# Reading an antibody interface on a PA domain-containing protein

The starting design is an antibody Fv that sits across strands and loops of a PA domain-containing protein from Actinomycetota.

Target sequence: MASQALVGKVGTVITAIRGGERAGEVRLMLGGMAHYYLAYAATAIAAGAQILVINNRGARQIDVEPWPVEEGS

Starting design: VH: EVQLVQSGAEVKKPGSSVKVSCKASGGSFSYRQISWVRQAPGQGLEWMGAIIPKYRIINYAQKFQGRVTITADESTSTAYMELSSLRSEDTAVYYCARSKKPRSGLHYWGQGTLVTVSS VL: NFMLTQPHSVSESPGKTVTISCTRSSGSIGSDNVQWYQQRPGSAPTTVIYENKKRPSGVPDRFSGSIDSSSNSASLTISGLKTEDEADYYCQSSDYETNESIFGGGTKLTVL

Co-folded model of the target and the binder:
Amino acid sequence: MASQALVGKVGTVITAIRGGERAGEVRLMLGGMAHYYLAYAATAIAAGAQILVINNRGARQIDVEPWPVEEGS
Amino acid sequence: EVQLVQSGAEVKKPGSSVKVSCKASGGSFSYRQISWVRQAPGQGLEWMGAIIPKYRIINYAQKFQGRVTITADESTSTAYMELSSLRSEDTAVYYCARSKKPRSGLHYWGQGTLVTVSS
Amino acid sequence: NFMLTQPHSVSESPGKTVTISCTRSSGSIGSDNVQWYQQRPGSAPTTVIYENKKRPSGVPDRFSGSIDSSSNSASLTISGLKTEDEADYYCQSSDYETNESIFGGGTKLTVL
Repeated sequence: MASQALVGKVGTVITAIRGGERAGEVRLMLGGMAHYYLAYAATAIAAGAQILVINNRGARQIDVEPWPVEEGS
Repeated sequence: EVQLVQSGAEVKKPGSSVKVSCKASGGSFSYRQISWVRQAPGQGLEWMGAIIPKYRIINYAQKFQGRVTITADESTSTAYMELSSLRSEDTAVYYCARSKKPRSGLHYWGQGTLVTVSS
Repeated sequence: NFMLTQPHSVSESPGKTVTISCTRSSGSIGSDNVQWYQQRPGSAPTTVIYENKKRPSGVPDRFSGSIDSSSNSASLTISGLKTEDEADYYCQSSDYETNESIFGGGTKLTVL
């Protein structure tokens, strides 16, 4: 069964997410290893941006939201 | 600048509950993880759980599952930790702490709240 | 979950170098980031190392972090020891399967 542990993880967009049901691709680092998922979001998210996983659809498909970059001090 | 200000010290009887608040200022509250860590007198740090307020993504340490409830109020930028069925070994300083992103470090710490459980 | 084991105490003279170890009991130390916290008596902890080896702004470069996969451990190294470095030090990592955060037992550093 797909682990609910994916929800709450932060990852990086590899192929831009176009919004709606038009997937992009994200990379999550799990156990020190890169894992790639098809990713969906309400709005477009550019490659290189950080994202937060908010839902696991299963079959290596996830829903994500932008993870805002916090400015350094 | 991020600041975390916690509610004041409490003295509680065994079997009761305590609810500690943590008011954040500076930075984004809703999209940042707030963690709760406690420290018994003379002991080490012990993680209790965490929340990302916007999405109500909550994780609890297995040890506290069923006794701890972590919540957040976005309108007041305040996180809460409630621990029920208190026992004397729950006497500790309870800290809230905030990270810039999950699993990357607790960069901002509240001042701590002493909870004393005694009969 | 795994455990992170630290020595109970270490001591060293001003100007010298000390290394505090943090050994992971099961699974690889490389599975998640390791952080290090400094706590002086009566104060909240502060971060001295995050993401294995990064220093927050304001932390001097004499603090360094490292990972050793062969011993399944992380280390905090403090060179040029100062009396102000006397504190408790905790390592911390996460269990990516449970999303729990795990602290080491802590190390009391005494600067003689």

Every structure and outcome here comes from prediction rather than measurement. Residues are numbered sequentially along each chain, not by an antibody convention.

Heavy-chain Y31, R32, K100 and K101 meet the target loop running from W67 to E70, while heavy-chain P102 lies against target V10 and W67. CDR-H2 covers a largely nonpolar target patch around V7, G8, L52 and I54. The light chain holds the target's A5, K9 and the turn from L30 to G32.

Each candidate adds mutations to the parent, the best design so far.

## CDR-H1, CDR-L1 and CDR-H3 along the target's loops

The heavy-chain G27D variant shows reduced predicted binding. Neither residue touches the target consistently, so contacts do not explain the loss. Glycine may allow a loop shape that aspartate disfavors.

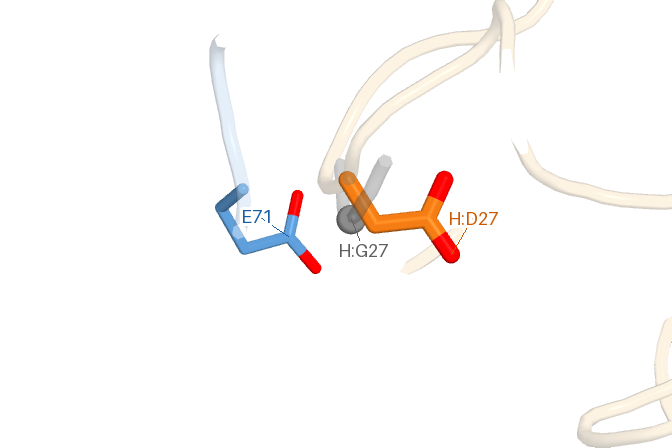
Heavy-chain G27D near target E71, with the old residue in gray, the new one in orange and the target in blue. In every panel, a dashed line is a polar contact in that particular model; the description keeps to bonds found in a majority of the models.

Light-chain S31E appears to have little effect on modelled binding, and the parent stays. Both residues rest against target G31 and form a backbone-to-backbone hydrogen bond with target G32, which needs no particular side chain. A new salt bridge from heavy-chain R98 to target E70 brings no evident net benefit.

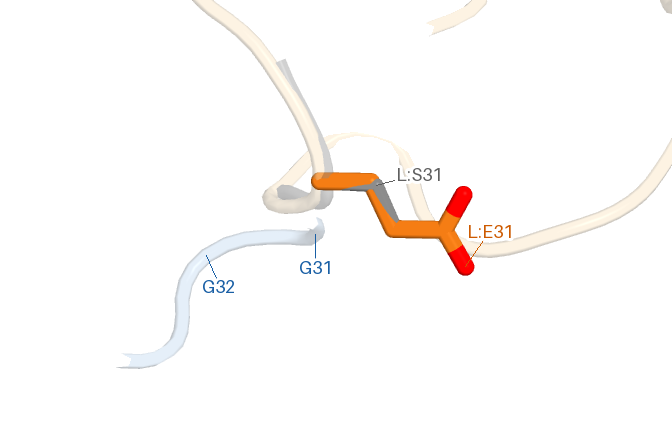
Light-chain S31E beside target G31 and G32.

The prediction is that heavy-chain Y31I+K101N strengthens binding, and this candidate becomes the parent. Isoleucine keeps tyrosine's contact with target P68, while asparagine only grazes target W67 and V69, where lysine packed against W67. Elsewhere, target E65 gains a salt bridge from heavy-chain K54 and a hydrogen bond from heavy-chain Y55. These may explain the gain, though neither mutation can be credited alone.

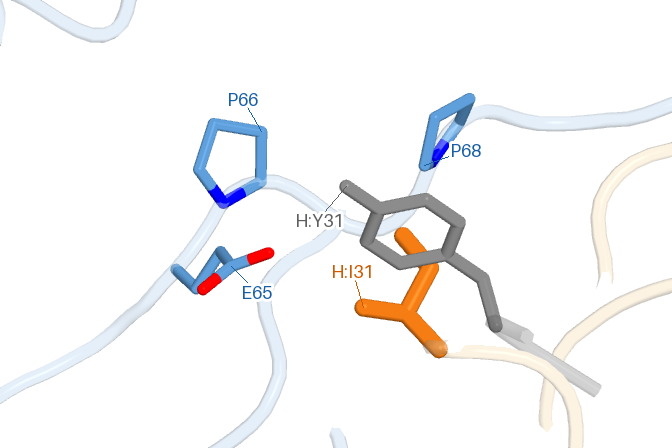
Heavy-chain Y31I with target E65, P66 and P68.

If heavy-chain I31E+K100Y+P102G is introduced, binding is expected to weaken sharply. Tyrosine still meets target E70, but glutamate loosens the contact with target P68, and glycine gives up proline's packing against target V10 and W67. Both new bonds to target E65 vanish, as does heavy-chain R32's hydrogen bond to target P68. Less nonpolar contact and a floppier CDR-H3 are plausible causes.

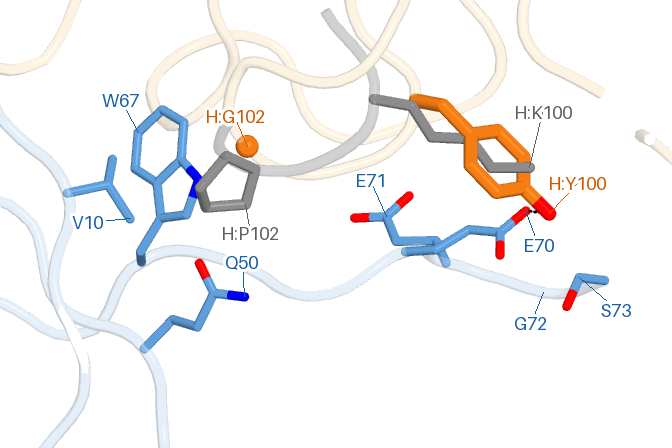
Heavy-chain K100Y+P102G with target V10, Q50, W67 and E70.

## The target's strands and neighboring loops

The heavy-chain I57T variant shows greatly reduced predicted binding. Isoleucine lies against target V7 and G8; with threonine, the complex cannot be placed reliably. This nonpolar spot probably suits a smaller, polar side chain poorly.

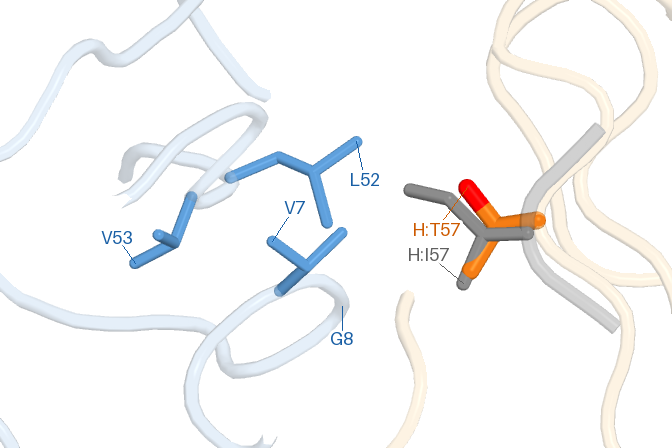
Heavy-chain I57T laid onto the parent's pose, with target V7, G8, L52 and V53.

Heavy-chain P102M + light-chain G30M appears to impair modelled binding. The heavy-chain methionine leaves target V10 and W67 and merely brushes G8, and heavy-chain K54 loses its salt bridge. The light-chain methionine, like the glycine before it, only skims the target's turn. Losing proline is the likelier cause, though this pair does not isolate it.

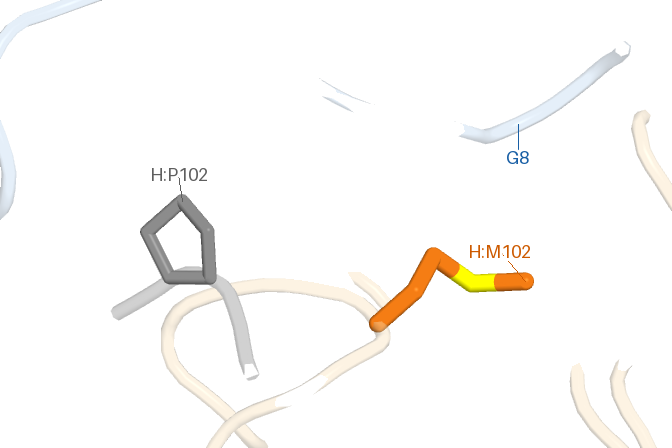
Heavy-chain P102M near target G8.

The prediction for heavy-chain R32V+Y55V is much weaker binding. Arginine hydrogen-bonds to the backbone of target P68 and pairs with E70, whereas valine just grazes W67. At heavy-chain position 55, valine keeps target I54 but loses tyrosine's packing and hydrogen bond with E65. Both valines lack the reach and polar groups of the residues they replace.

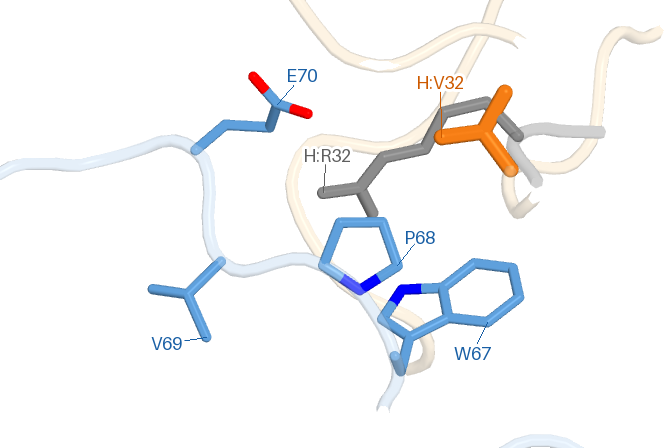
Heavy-chain R32V beside target W67, P68, V69 and E70.

## CDR-L3 at the target's turn

With heavy-chain N101Y + light-chain Y96S, binding is expected to fall steeply. The new tyrosine reaches target E70, where asparagine only brushed W67 and V69. Serine keeps the backbone hydrogen bond to target K9 and adds a bond to G31, but the ring's packing against L30 and G31 is gone. Light-chain S31 also loses its bond to target G32.

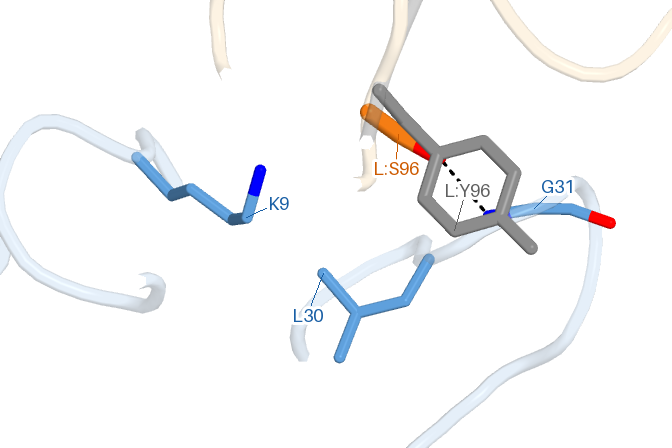
Light-chain Y96S with target K9, L30 and G31.

The light-chain R55Q+Y96T variant shows reduced computed binding. Light-chain position 55 has no stable target contact before or after. Threonine preserves the backbone bond to target K9 but again loses the packing on L30 and G31. Both candidates suggest that the aromatic ring matters, although each carries a second mutation.

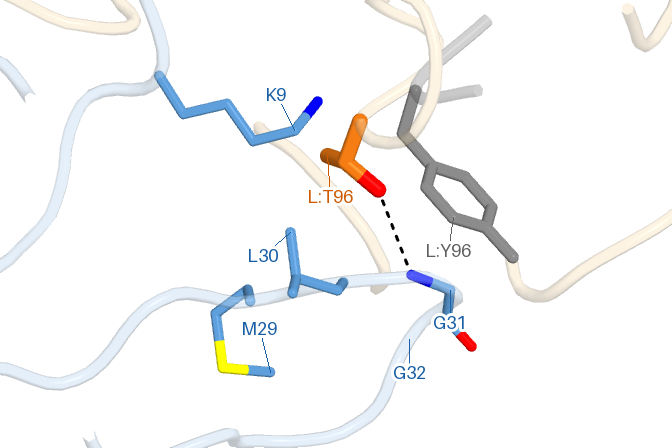
Light-chain Y96T with target K9 and M29 through G32.

## Around the target's G8 and E65

Heavy-chain P102R appears to impair modelled binding severely. Arginine settles on target G8 instead of V10 and W67. Heavy-chain Y108 gains a hydrogen bond to target E71, but heavy-chain R32 loses its bond to target P68. Glycine, methionine and arginine all fail to reproduce proline's packing, suggesting that its compact ring both fits here and shapes the loop.

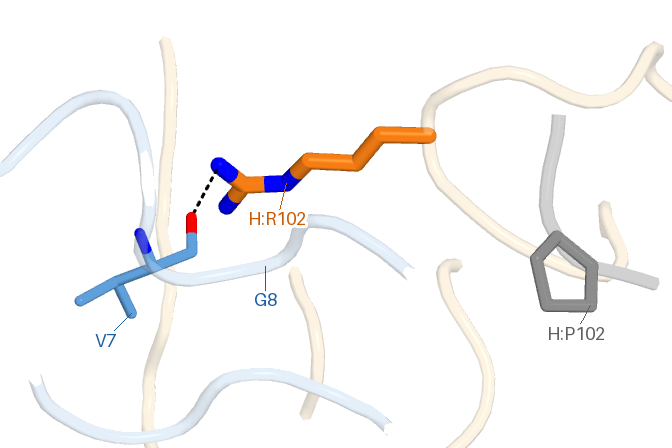
Heavy-chain P102R near target V7 and G8.

The prediction is that heavy-chain Y55K + light-chain R55G weakens binding. Lysine still lies against target I54 and E65, replacing tyrosine's hydrogen bond with a salt bridge, while the light-chain position remains without lasting contact. The contacts offer no clear explanation, though an exposed charge pair may not repay the loss of an aromatic surface.

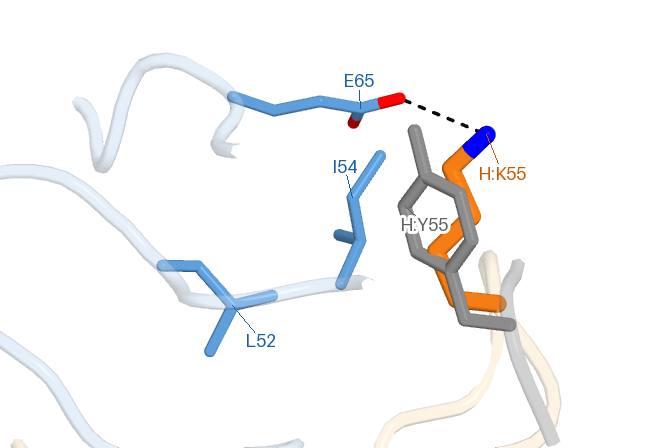
Heavy-chain Y55K with target L52, I54 and E65.

If heavy-chain Q33Y is introduced, predicted binding improves greatly, making this the new parent. Glutamine hardly reaches target W67, whereas tyrosine packs against target G8 and hydrogen-bonds to its backbone. Glycine leaves its backbone accessible, which likely suits a flat ring tipped with a hydroxyl. Heavy-chain S28 also gains contacts with target P68 and E70.

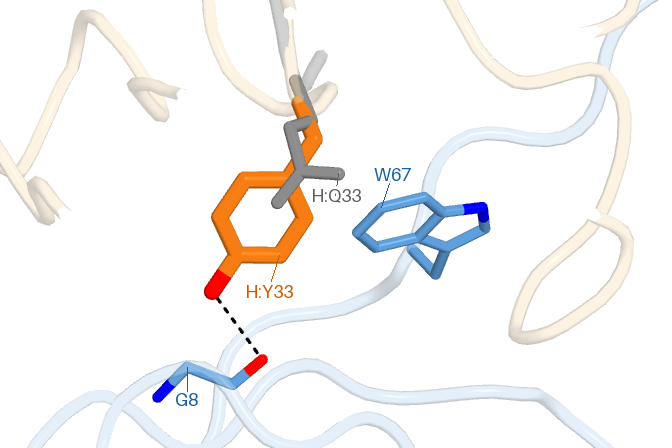
Heavy-chain Q33Y with target G8 and W67.

## The target's W67 and the CDR-H2 patch

The heavy-chain S28L+I31F+K100Y variant shows improved predicted binding and is carried forward. Leucine trades serine's hydrogen bonds with target E70 for packing that extends from P68 to E71 and G72. Phenylalanine keeps isoleucine's contacts with target W67 and P68, though not E65. Where lysine touched target S73, tyrosine lies against W67 and V69, hydrogen-bonding to Q50 and, through its backbone, to W67.

The pose shifts, adding nonpolar contacts from heavy-chain I52, Y55 and N101 while heavy-chain R32 loses its salt bridge. Broader packing may outweigh the lost polar bonds. K100Y also belongs to an earlier losing candidate, so its own contribution is unresolved.

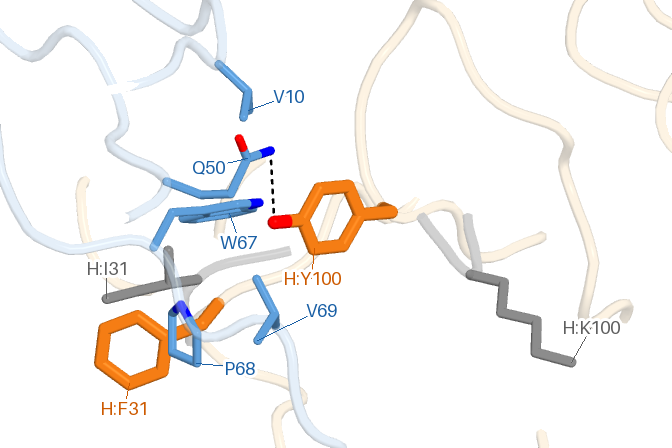
Heavy-chain I31F+K100Y with target V10, Q50, W67, P68 and V69.

Heavy-chain I57E appears to impair modelled binding drastically. Isoleucine's contact with target V7 and G8 gives way to a complex with no dependable pose. As with threonine, polarity seems unwelcome here, and burying a charge is generally costly.

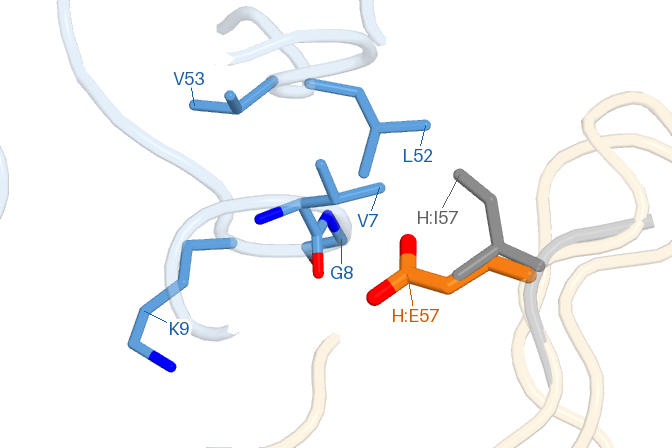
Heavy-chain I57E laid onto the parent's pose, with target V7, G8, K9, L52 and V53.

The prediction for heavy-chain I52L+N101Y is far weaker binding. Leucine keeps isoleucine's partners, target L52 and W67. Tyrosine extends asparagine's contact with target V10 to W67 and Q50, hydrogen-bonding to the latter. Other packing grows too, but heavy-chain Y100 loses both hydrogen bonds and its packing on target W67. The neighboring tyrosines may compete for one site, although the leucine could also contribute.

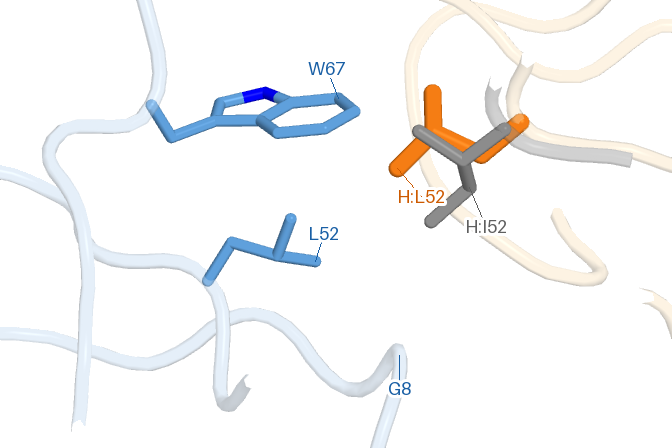
Heavy-chain I52L with target G8, L52 and W67.

## What the target wants

The best design carries heavy-chain S28L+Y31F+Q33Y+K100Y+K101N relative to the start. Its predicted binding is far better, and its interface is modelled with confidence.

Final design: VH: EVQLVQSGAEVKKPGSSVKVSCKASGGLFSFRYISWVRQAPGQGLEWMGAIIPKYRIINYAQKFQGRVTITADESTSTAYMELSSLRSEDTAVYYCARSYNPRSGLHYWGQGTLVTVSS VL: NFMLTQPHSVSESPGKTVTISCTRSSGSIGSDNVQWYQQRPGSAPTTVIYENKKRPSGVPDRFSGSIDSSSNSASLTISGLKTEDEADYYCQSSDYETNESIFGGGTKLTVL

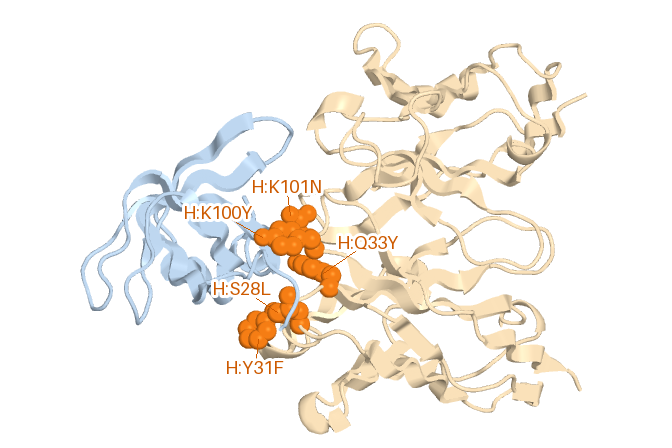
The final complex, with the target in pale blue, the binder in pale orange and the mutated side chains as orange spheres.

The predictions favor a binder that covers target V7 and G8 with nonpolar heavy-chain I57 and bonds to the G8 backbone through heavy-chain Y33. Single mutations support both choices. They also support heavy-chain P102, which may serve loop shape, as it is not among the final contacts.

Combined mutations point to large nonpolar or aromatic side chains at heavy-chain positions 28, 31 and 100, along the target loop that begins at W67. They also favor keeping heavy-chain R32 for its bond to target P68, heavy-chain I52 and Y55 over the strand patch, and light-chain Y96 against target L30 and G31. Light-chain S31 and N99 complete the hydrogen bonding.

The predictions disfavor polar residues at heavy-chain position 57, aspartate in place of heavy-chain G27 and, less certainly, tyrosine at heavy-chain position 101 or small residues at light-chain position 96. An added salt bridge or extra packing is no guarantee of better predicted binding, especially when it displaces an existing fit.